# Side-chain swaps in a minibinder against Ferrovum bacteriohemerythrin

The target was bacteriohemerythrin from Ferrovum: MYIHWDKSYEIGNPLIDTEHRLLIMLFRKLDVAIKSAEPEATIMRILLEVKKFADFHFTSEENLMHEVGYPDTAAHEEIHSALLAQLEVMIGRVSKKREMPDDLLYFLNEWILQHIAQEDQKIADFARFSEHRPIGEFTYPEYI

The starting design was a helical minibinder of 65 residues: QRLSNFSDDDEIKMAAFRLFAFLFRENRESGDDEDAEDLRAAYNFLKNFFSSEEIDSMIRILRRQ

Computed backbone of the complex, before any changes:
Amino acid sequence: MYIHWDKSYEIGNPLIDTEHRLLIMLFRKLDVAIKSAEPEATIMRILLEVKKFADFHFTSEENLMHEVGYPDTAAHEEIHSALLAQLEVMIGRVSKKREMPDDLLYFLNEWILQHIAQEDQKIADFARFSEHRPIGEFTYPEYI
Amino acid sequence: QRLSNFSDDDEIKMAAFRLFAFLFRENRESGDDEDAEDLRAAYNFLKNFFSSEEIDSMIRILRRQ
């Protein structure tokens, strides 16, 4: 499996699109470390970075959902909580050598791409329809 | 809203910096346009946590390695 960002993953919210990109790049960092046979301690540190970044990213999505009044916020938050709980279990199994870090990585990469296409796109579509705040008005030059 | 994803910000700041350092090394080795775009995205994300002066100092350190 080749881990890379693709423009088709964009949902049209600059903040969320950036965080999705960074999370996928962090998956690539983990993949490189695994393929380079980096020490177990290094692999575990990157896995913890993945968990922290995923939690941070889900908080960003949840803040957006609340800001725009997304009607299915509670259901989407449950999806996030379930993944974070599963990720905690999987990291524990890797640390005890009961699961390969490759398997966790492939699960996460597949999960995130499905989540973007199936769930996150709905948030972006709702925000544009609601006229609450134009999603496409933020650009990176405004932050630089 | 000023209630920020940054309440545990030292861990996120360091994870973001370490990711930037990884991408910086990848870009030096490949020179690929895709790697340059990834590095630019990570740089722009870092500006949420660090001043331009702090990021410039970090880059100077990375260049010497």

The site was mostly helical. Target Leu22, Met25, Leu26, Phe53 and Phe56 offered a hydrophobic surface, among charged residues that included Arg21, Arg28, Lys29, Glu49 and Lys52. The binder began by meeting it with its second and third helices.

All structures and binding effects described here are computational predictions, with no experimental measurements behind them. Each variant was made from the baseline, the best design up to that point, and compared with it.

## Glu11Pro/Ala15Ile/Phe22Arg/Asp35Met

Binder Glu11 formed a salt bridge with target Lys52, Ala15 lay against target Glu49, Phe22 rested on target Lys29 and Val32, and Asp35 paired with target Arg28. Replacing all four ranked far lower, and no reliable complex emerged. Proline could disturb the helix and arginine could be repelled by target Lys29, but the effects could not be separated.

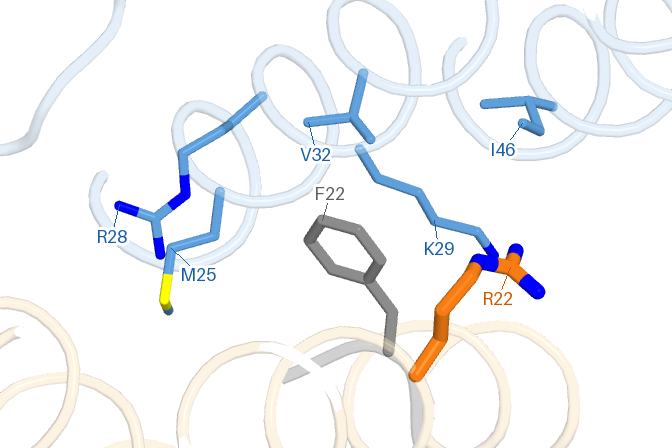
Phe22Arg, overlaid on the earlier design's pose near target Arg28, Lys29 and Val32, with the old side chain gray, the new one orange and target residues blue. In every panel, a dashed line is a polar contact in that particular model; the text counts only contacts that most of the models share.

## Phe22Asp

This swap removed only the binder ring that covered target Lys29 and Val32. Predicted affinity was much lower, and the binder's position became uncertain. Aspartate might seem a natural partner for lysine, but the ring probably mattered as a nonpolar cover for the valine and the lysine's hydrocarbon stem.

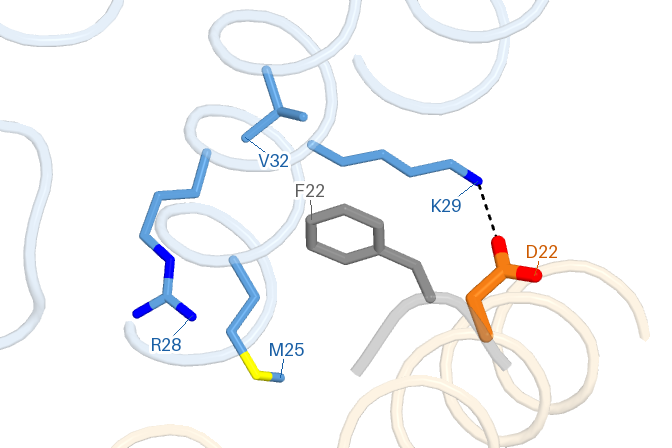
Phe22Asp beside target Met25, Arg28, Lys29 and Val32.

## Asn5Arg/Glu11Asp/Glu37Asp/Phe45His

Binder Asn5 had no stable contact, while Glu11 and Glu37 paired with target Lys52 and Arg21, respectively. Binder Phe45 sat among target Thr18, Leu22, Phe53 and Phe56. The combination was predicted to be severely damaging and gave no dependable pose. Polar histidine in that greasy pocket was a plausible cause, although it was not tested alone.

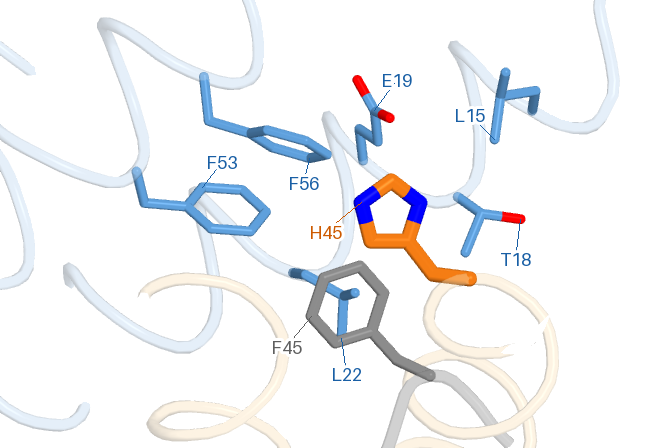
Phe45His among target Thr18, Leu22, Phe53 and Phe56.

## Phe6Leu/Ala15Phe/Leu19Val/Lys47Gly

Binder Ala15 touched target Glu49, and Leu19 nestled against target Leu22, Met25 and Leu26; Phe6 and Lys47 made no persistent contact. This variant ranked far below the baseline, with no trustworthy placement. A ring at position 15 may have crowded the interface, valine may have left a gap, and glycine may have loosened the third helix.

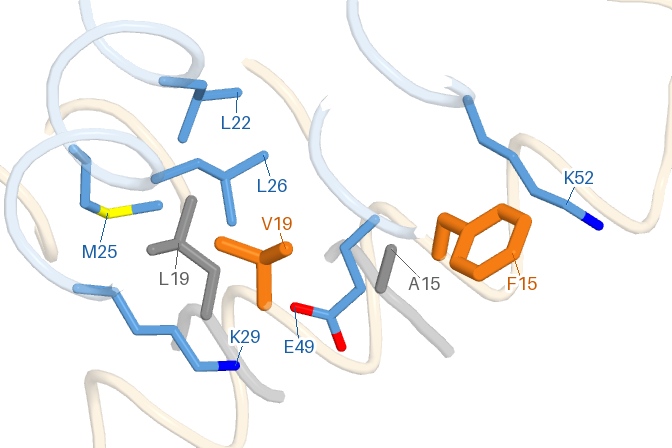
Leu19Val and Ala15Phe, with target Leu22, Met25, Leu26, Glu49 and Lys52.

## Asp38Tyr

Binder Asp38 bridged target Arg21 and Arg28 and leaned on Met25. Tyrosine here was expected to hurt greatly, and the complex could not be modelled with confidence. The swap probably left the arginines without a shared counter-charge while forcing a bulky ring between them.

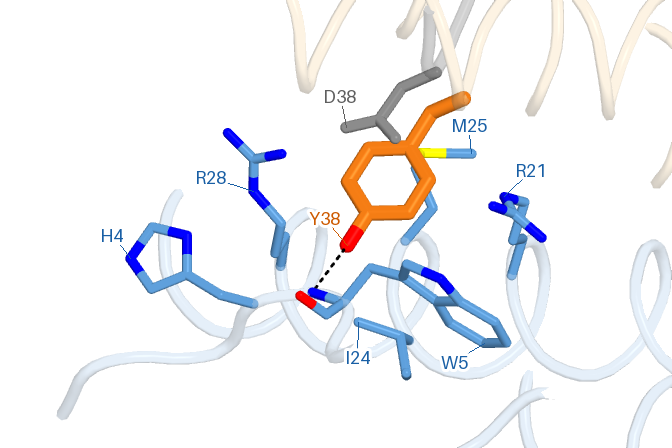
Asp38Tyr near target Arg21, Met25 and Arg28.

## Phe22Ile/Glu34Lys/Asp38Ala/Asn44Gln

Binder Phe22, over target Lys29 and Val32, changed together with Asp38, the partner of target Arg21 and Arg28. Binder Glu34 only grazed target Arg21, and Asn44 had no lasting contact. Predicted affinity fell steeply, leaving the pose unresolved. Removing two acids and adding a lysine near the arginines was probably unfavorable, so the result could not show whether isoleucine alone would serve at position 22.

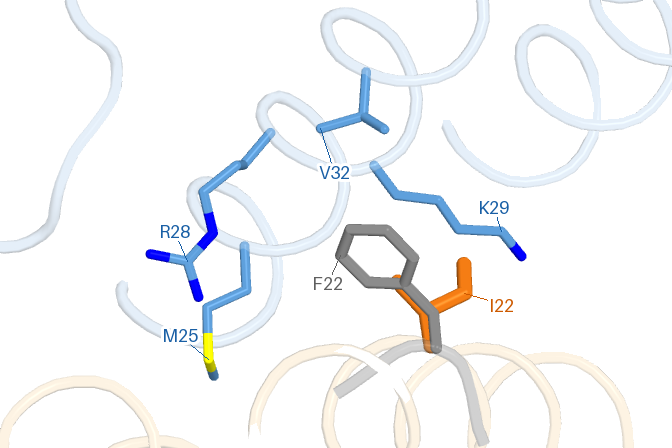
Phe22Ile, superimposed on the earlier design's pose, with target Met25, Lys29 and Val32.

## Ala15Leu/Arg18Leu/Asp38Glu/Asn48Ala

Binder Ala15 and Arg18 both met target Glu49, the arginine through a salt bridge. Binder Asp38 engaged target Arg21 and Arg28, while Asn48 had no regular partner. The set ranked much lower and yielded no convincing complex. Although position 38 kept its charge, its reach changed, and the new leucines may have hemmed in target Glu49 without neutralizing it.

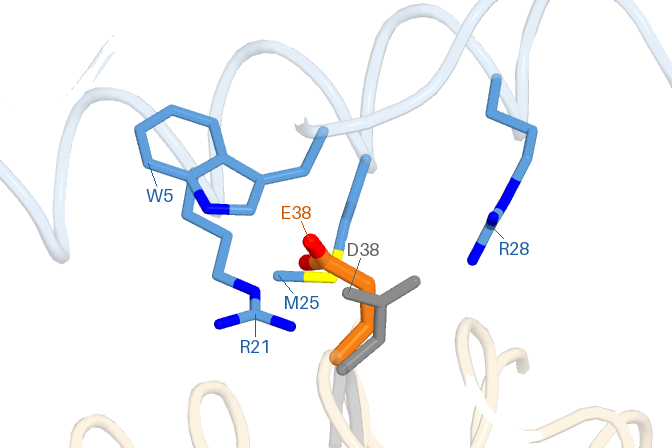
Asp38Glu, placed on the earlier design's pose, near target Arg21, Met25 and Arg28.

## Asn5Glu/Phe6Tyr/Glu11Ala/Leu23Val

Binder Asn5 and Phe6 lacked steady contacts, Glu11 paired with target Lys52, and Leu23 touched target Met25. Together these swaps were predicted to be very damaging. Ala11 still touched the lysine but could not form a salt bridge, Val23 still met the methionine, and Glu5 and Tyr6 found no partner. The lost charge pair or the smaller side chain at 23 may have contributed, but neither was isolated.

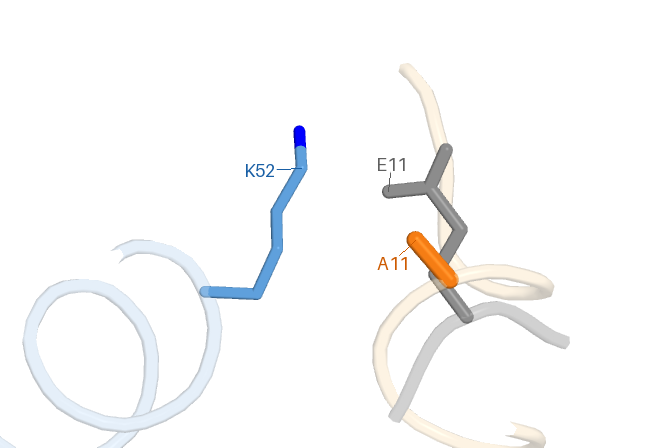
Glu11Ala beside target Lys52.

## Ala42Asp

Binder Ala42 only brushed target Leu22. With aspartate there, predicted affinity was far lower and no credible pose was found. The light contact probably concealed a tight, nonpolar space, where a carboxylate would lose its water and gain nothing in return.

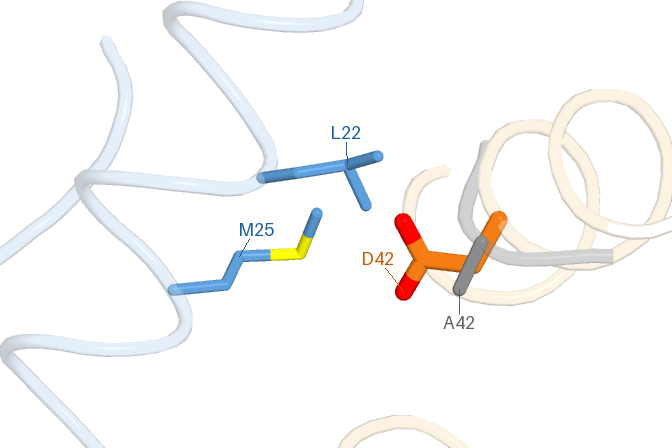
Ala42Asp, overlaid on the earlier design's pose, next to target Leu22 and Met25.

## Leu19Phe

Binder Leu19 fitted against target Leu22, Met25 and Leu26. The phenylalanine variant ranked far lower and could not be placed reliably. Since the position stayed hydrophobic, shape was the likelier problem: a broad, rigid ring may not fit where leucine did.

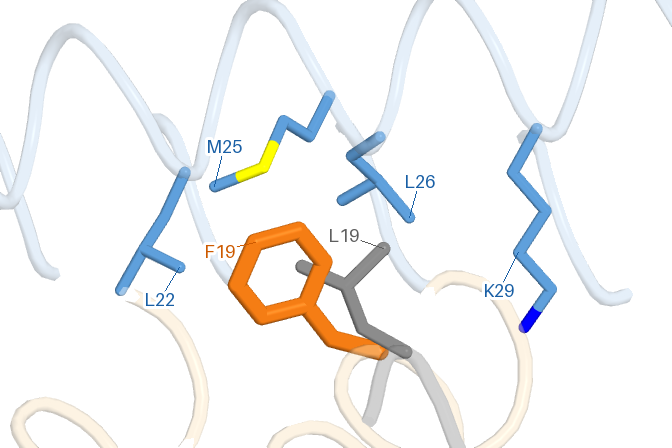
Leu19Phe, superimposed on the earlier design's pose, among target Leu22, Met25 and Leu26.

## Ile12Glu

Binder Ile12 lay against target Lys52 and Phe56. Glutamate was expected to hurt badly, and the binding mode became uncertain. As at position 22, a nearby lysine apparently did not justify putting an acid in place of a hydrophobic contact.

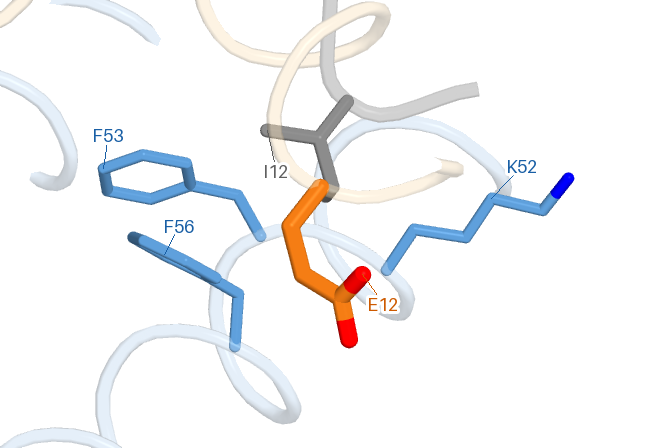
Ile12Glu facing target Lys52, Phe53 and Phe56.

## Leu23Glu

Binder Leu23 rested on target Met25. This swap was predicted to be strongly damaging. Glu23 kept the methionine contact and gained a salt bridge to target Arg28, while binder Asp35 lost its own bridge to that residue. The arginine had in effect changed partners, and the likely cost was poorer nonpolar cover for the methionine.

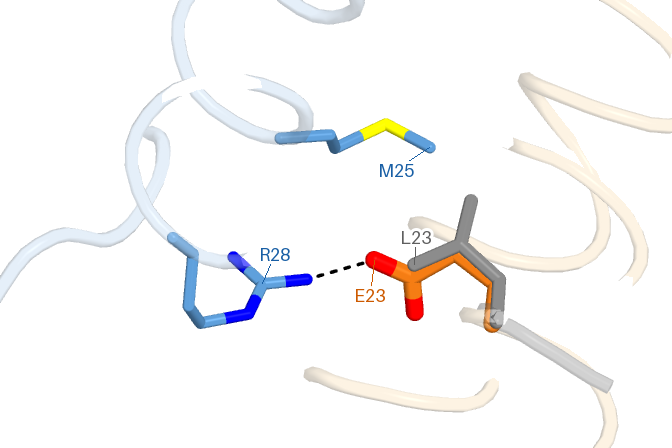
Leu23Glu beside target Met25 and Arg28.

## Lys47Asp

Binder Lys47, in the third helix, had no consistent contact with the target. The variant ranked lower, though by less than the preceding ones. Asp47 made no steady contact either, so the contacts did not explain the drop; aspartate's weak preference for helices was one possibility.

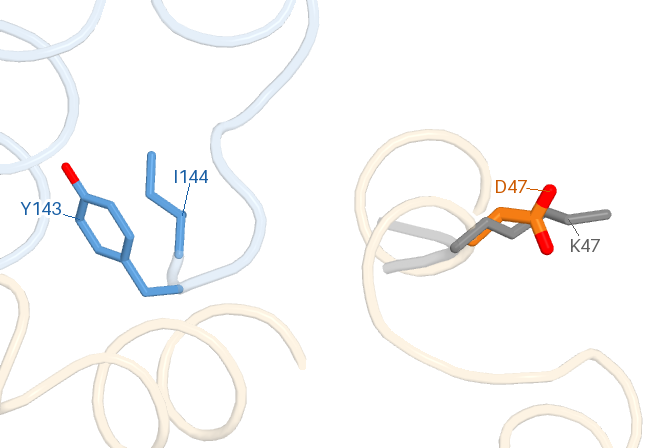
Lys47Asp with target Tyr143 and Ile144.

## Leu19Ile

Here an isomer replaced the binder leucine that met target Leu22, Met25 and Leu26. Predicted affinity dropped sharply, with no well-defined pose. Isoleucine has the same volume but branches closer to the backbone. Together with the phenylalanine result, this suggested a pocket that selects for leucine's particular shape.

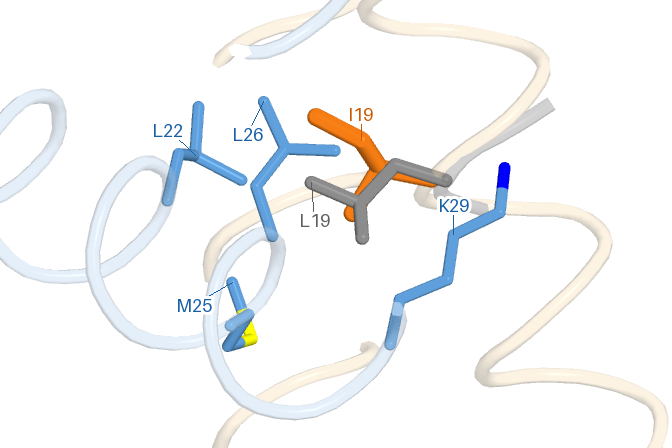
Leu19Ile among target Leu22, Met25 and Leu26.

## Ile12Leu

The reverse exchange was made at binder Ile12, which touched target Lys52 and Phe56. It ranked higher and became the new baseline.

Leu12 kept those contacts and also reached target Phe53. The binder's first helix engaged as well, with Leu3 meeting target Phe56 and Ser60 and Phe6 meeting target Asp55, although the bridge from binder Asp35 to target Arg28 was lost. Leucine probably fitted the aromatic patch better and let the neighboring helix settle against it.

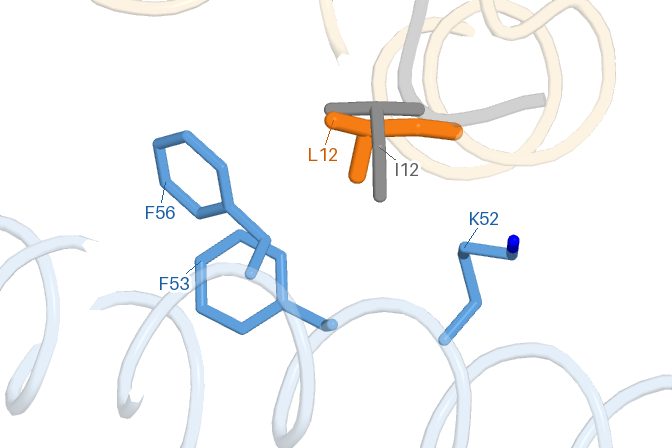
Ile12Leu against target Lys52, Phe53 and Phe56.

## Asn5Gln/Phe6Tyr/Glu11Asp/Arg60Glu

In the Leu12 baseline, binder Phe6 lay against target Asp55, Phe56 and Thr59, and Glu11 still paired with target Lys52. Binder Asn5 and Arg60 had no stable contacts. The combination was predicted to be advantageous, and all four swaps were carried forward.

Tyr6 stayed against target Phe56 and Thr59 and hydrogen-bonded to Asp55 and Thr59. Asp11 touched target Lys52 without the salt bridge, while Gln5 and Glu60 remained unengaged. The new hydroxyl was an attractive explanation, but no variant isolated it. Phe6Tyr and Glu11Asp had each appeared earlier in much lower-ranking variants, a reminder that a group's result need not apply to each member.

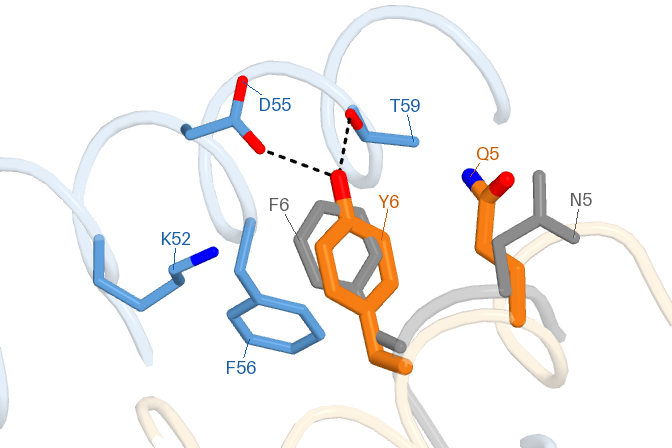
Phe6Tyr and Asn5Gln, with target Lys52, Asp55, Phe56 and Thr59.

## Leu3Ile/Tyr6Phe/Phe22Tyr/Phe49Ala

Binder Leu3 now touched target Phe56, Thr59, Ser60 and Pro141, and Tyr6 hydrogen-bonded to target Asp55 and Thr59. Binder Phe22 covered target Lys29 and Val32, while Phe49 had no persistent target contact. This variant ranked far lower, and its placement was unreliable. Losing the hydroxyl at 6, adding one at 22 or weakening the binder's own core at 49 could each have contributed.

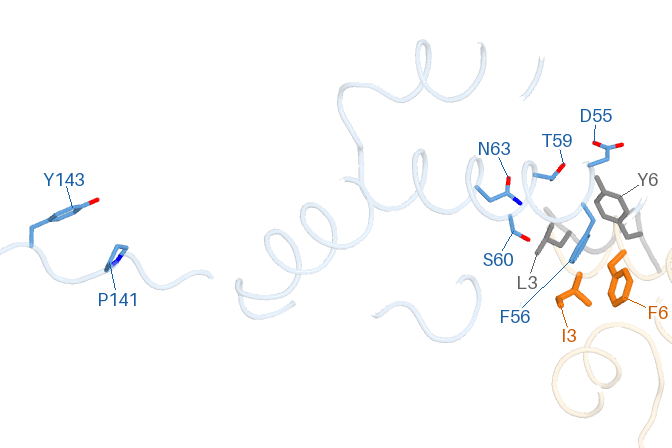
Leu3Ile and Tyr6Phe near target Asp55, Phe56, Thr59, Ser60 and Pro141.

## Arg2Thr/Leu3Ile/Asp11Ser/Ser57Glu

Binder Arg2 skimmed target Asn63, Leu3 met target Phe56, Thr59, Ser60 and Pro141, Asp11 touched target Lys52, and Ser57 had no steady partner. These swaps were predicted to be tolerated, ranking about level with the baseline, which was retained.

The pose shifted. Thr2 lay against target Phe56, Thr59 and Ser60 and hydrogen-bonded to Asn63, while Ile3 kept only Phe56. Ser11 scarcely reached target Lys52, and Glu57 stayed unengaged. Binder Gln5 gained a hydrogen bond to target Asn63, and Ala15 met target Phe53. The gains and losses seemed to cancel.

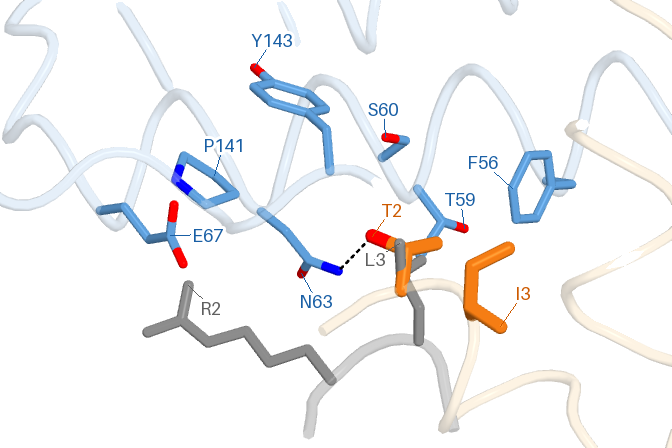
Leu3Ile and Arg2Thr near target Phe56, Thr59, Ser60, Asn63 and Pro141.

## The final design

The best design carried Asn5Gln/Phe6Tyr/Glu11Asp/Ile12Leu/Arg60Glu: QRLSQYSDDDDLKMAAFRLFAFLFRENRESGDDEDAEDLRAAYNFLKNFFSSEEIDSMIEILRRQ

It ranked higher than the start, and its interface was predicted with confidence. Binder Ser7 touched target Tyr143 and Ile144, and the salt bridges to target Lys52 and Arg28 now came from binder Asp9 and Glu26, respectively.

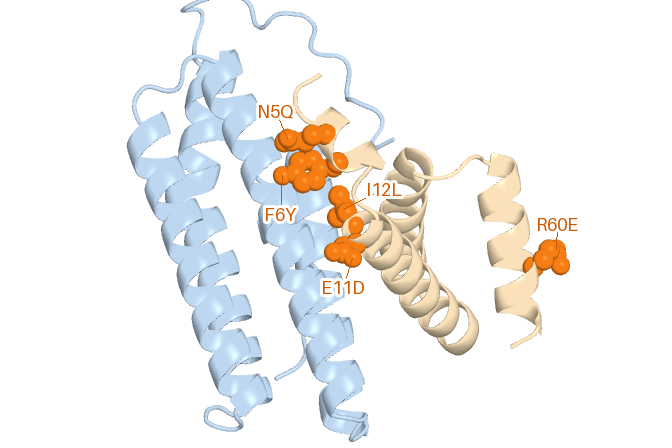
The whole final complex, with the target pale blue, the binder pale orange and side chains that differ from the start as orange spheres.

## What this target wants from a binder

The predictions favored a closely fitted hydrophobic center. That meant binder Leu12 against target Lys52, Phe53 and Phe56, Leu19 against target Leu22, Met25 and Leu26, Phe22 over target Lys29 and Val32, and Leu23 on target Met25. Binder Phe45, facing target Leu22, Phe53 and Phe56, and the small Ala15 were also worth keeping, though they were changed only in groups.

Around that center, the models favored binder Asp38 opposite target Arg21, and retained Arg18 opposite target Glu49 and acids near target Arg28 and Lys52. In the first helix, Leu3 and Tyr6 extended the interface, the tyrosine supplying both a ring for target Phe56 and hydrogen bonds to Asp55 and Thr59.

The predictions argued against acids at binder positions 12, 22, 23 and 42, even where a salt bridge could form, and less strongly at 47. They also disfavored tyrosine at 38 and either phenylalanine or isoleucine at 19. Shape counted alongside hydrophobicity: at both 12 and 19, leucine ranked above its isomer.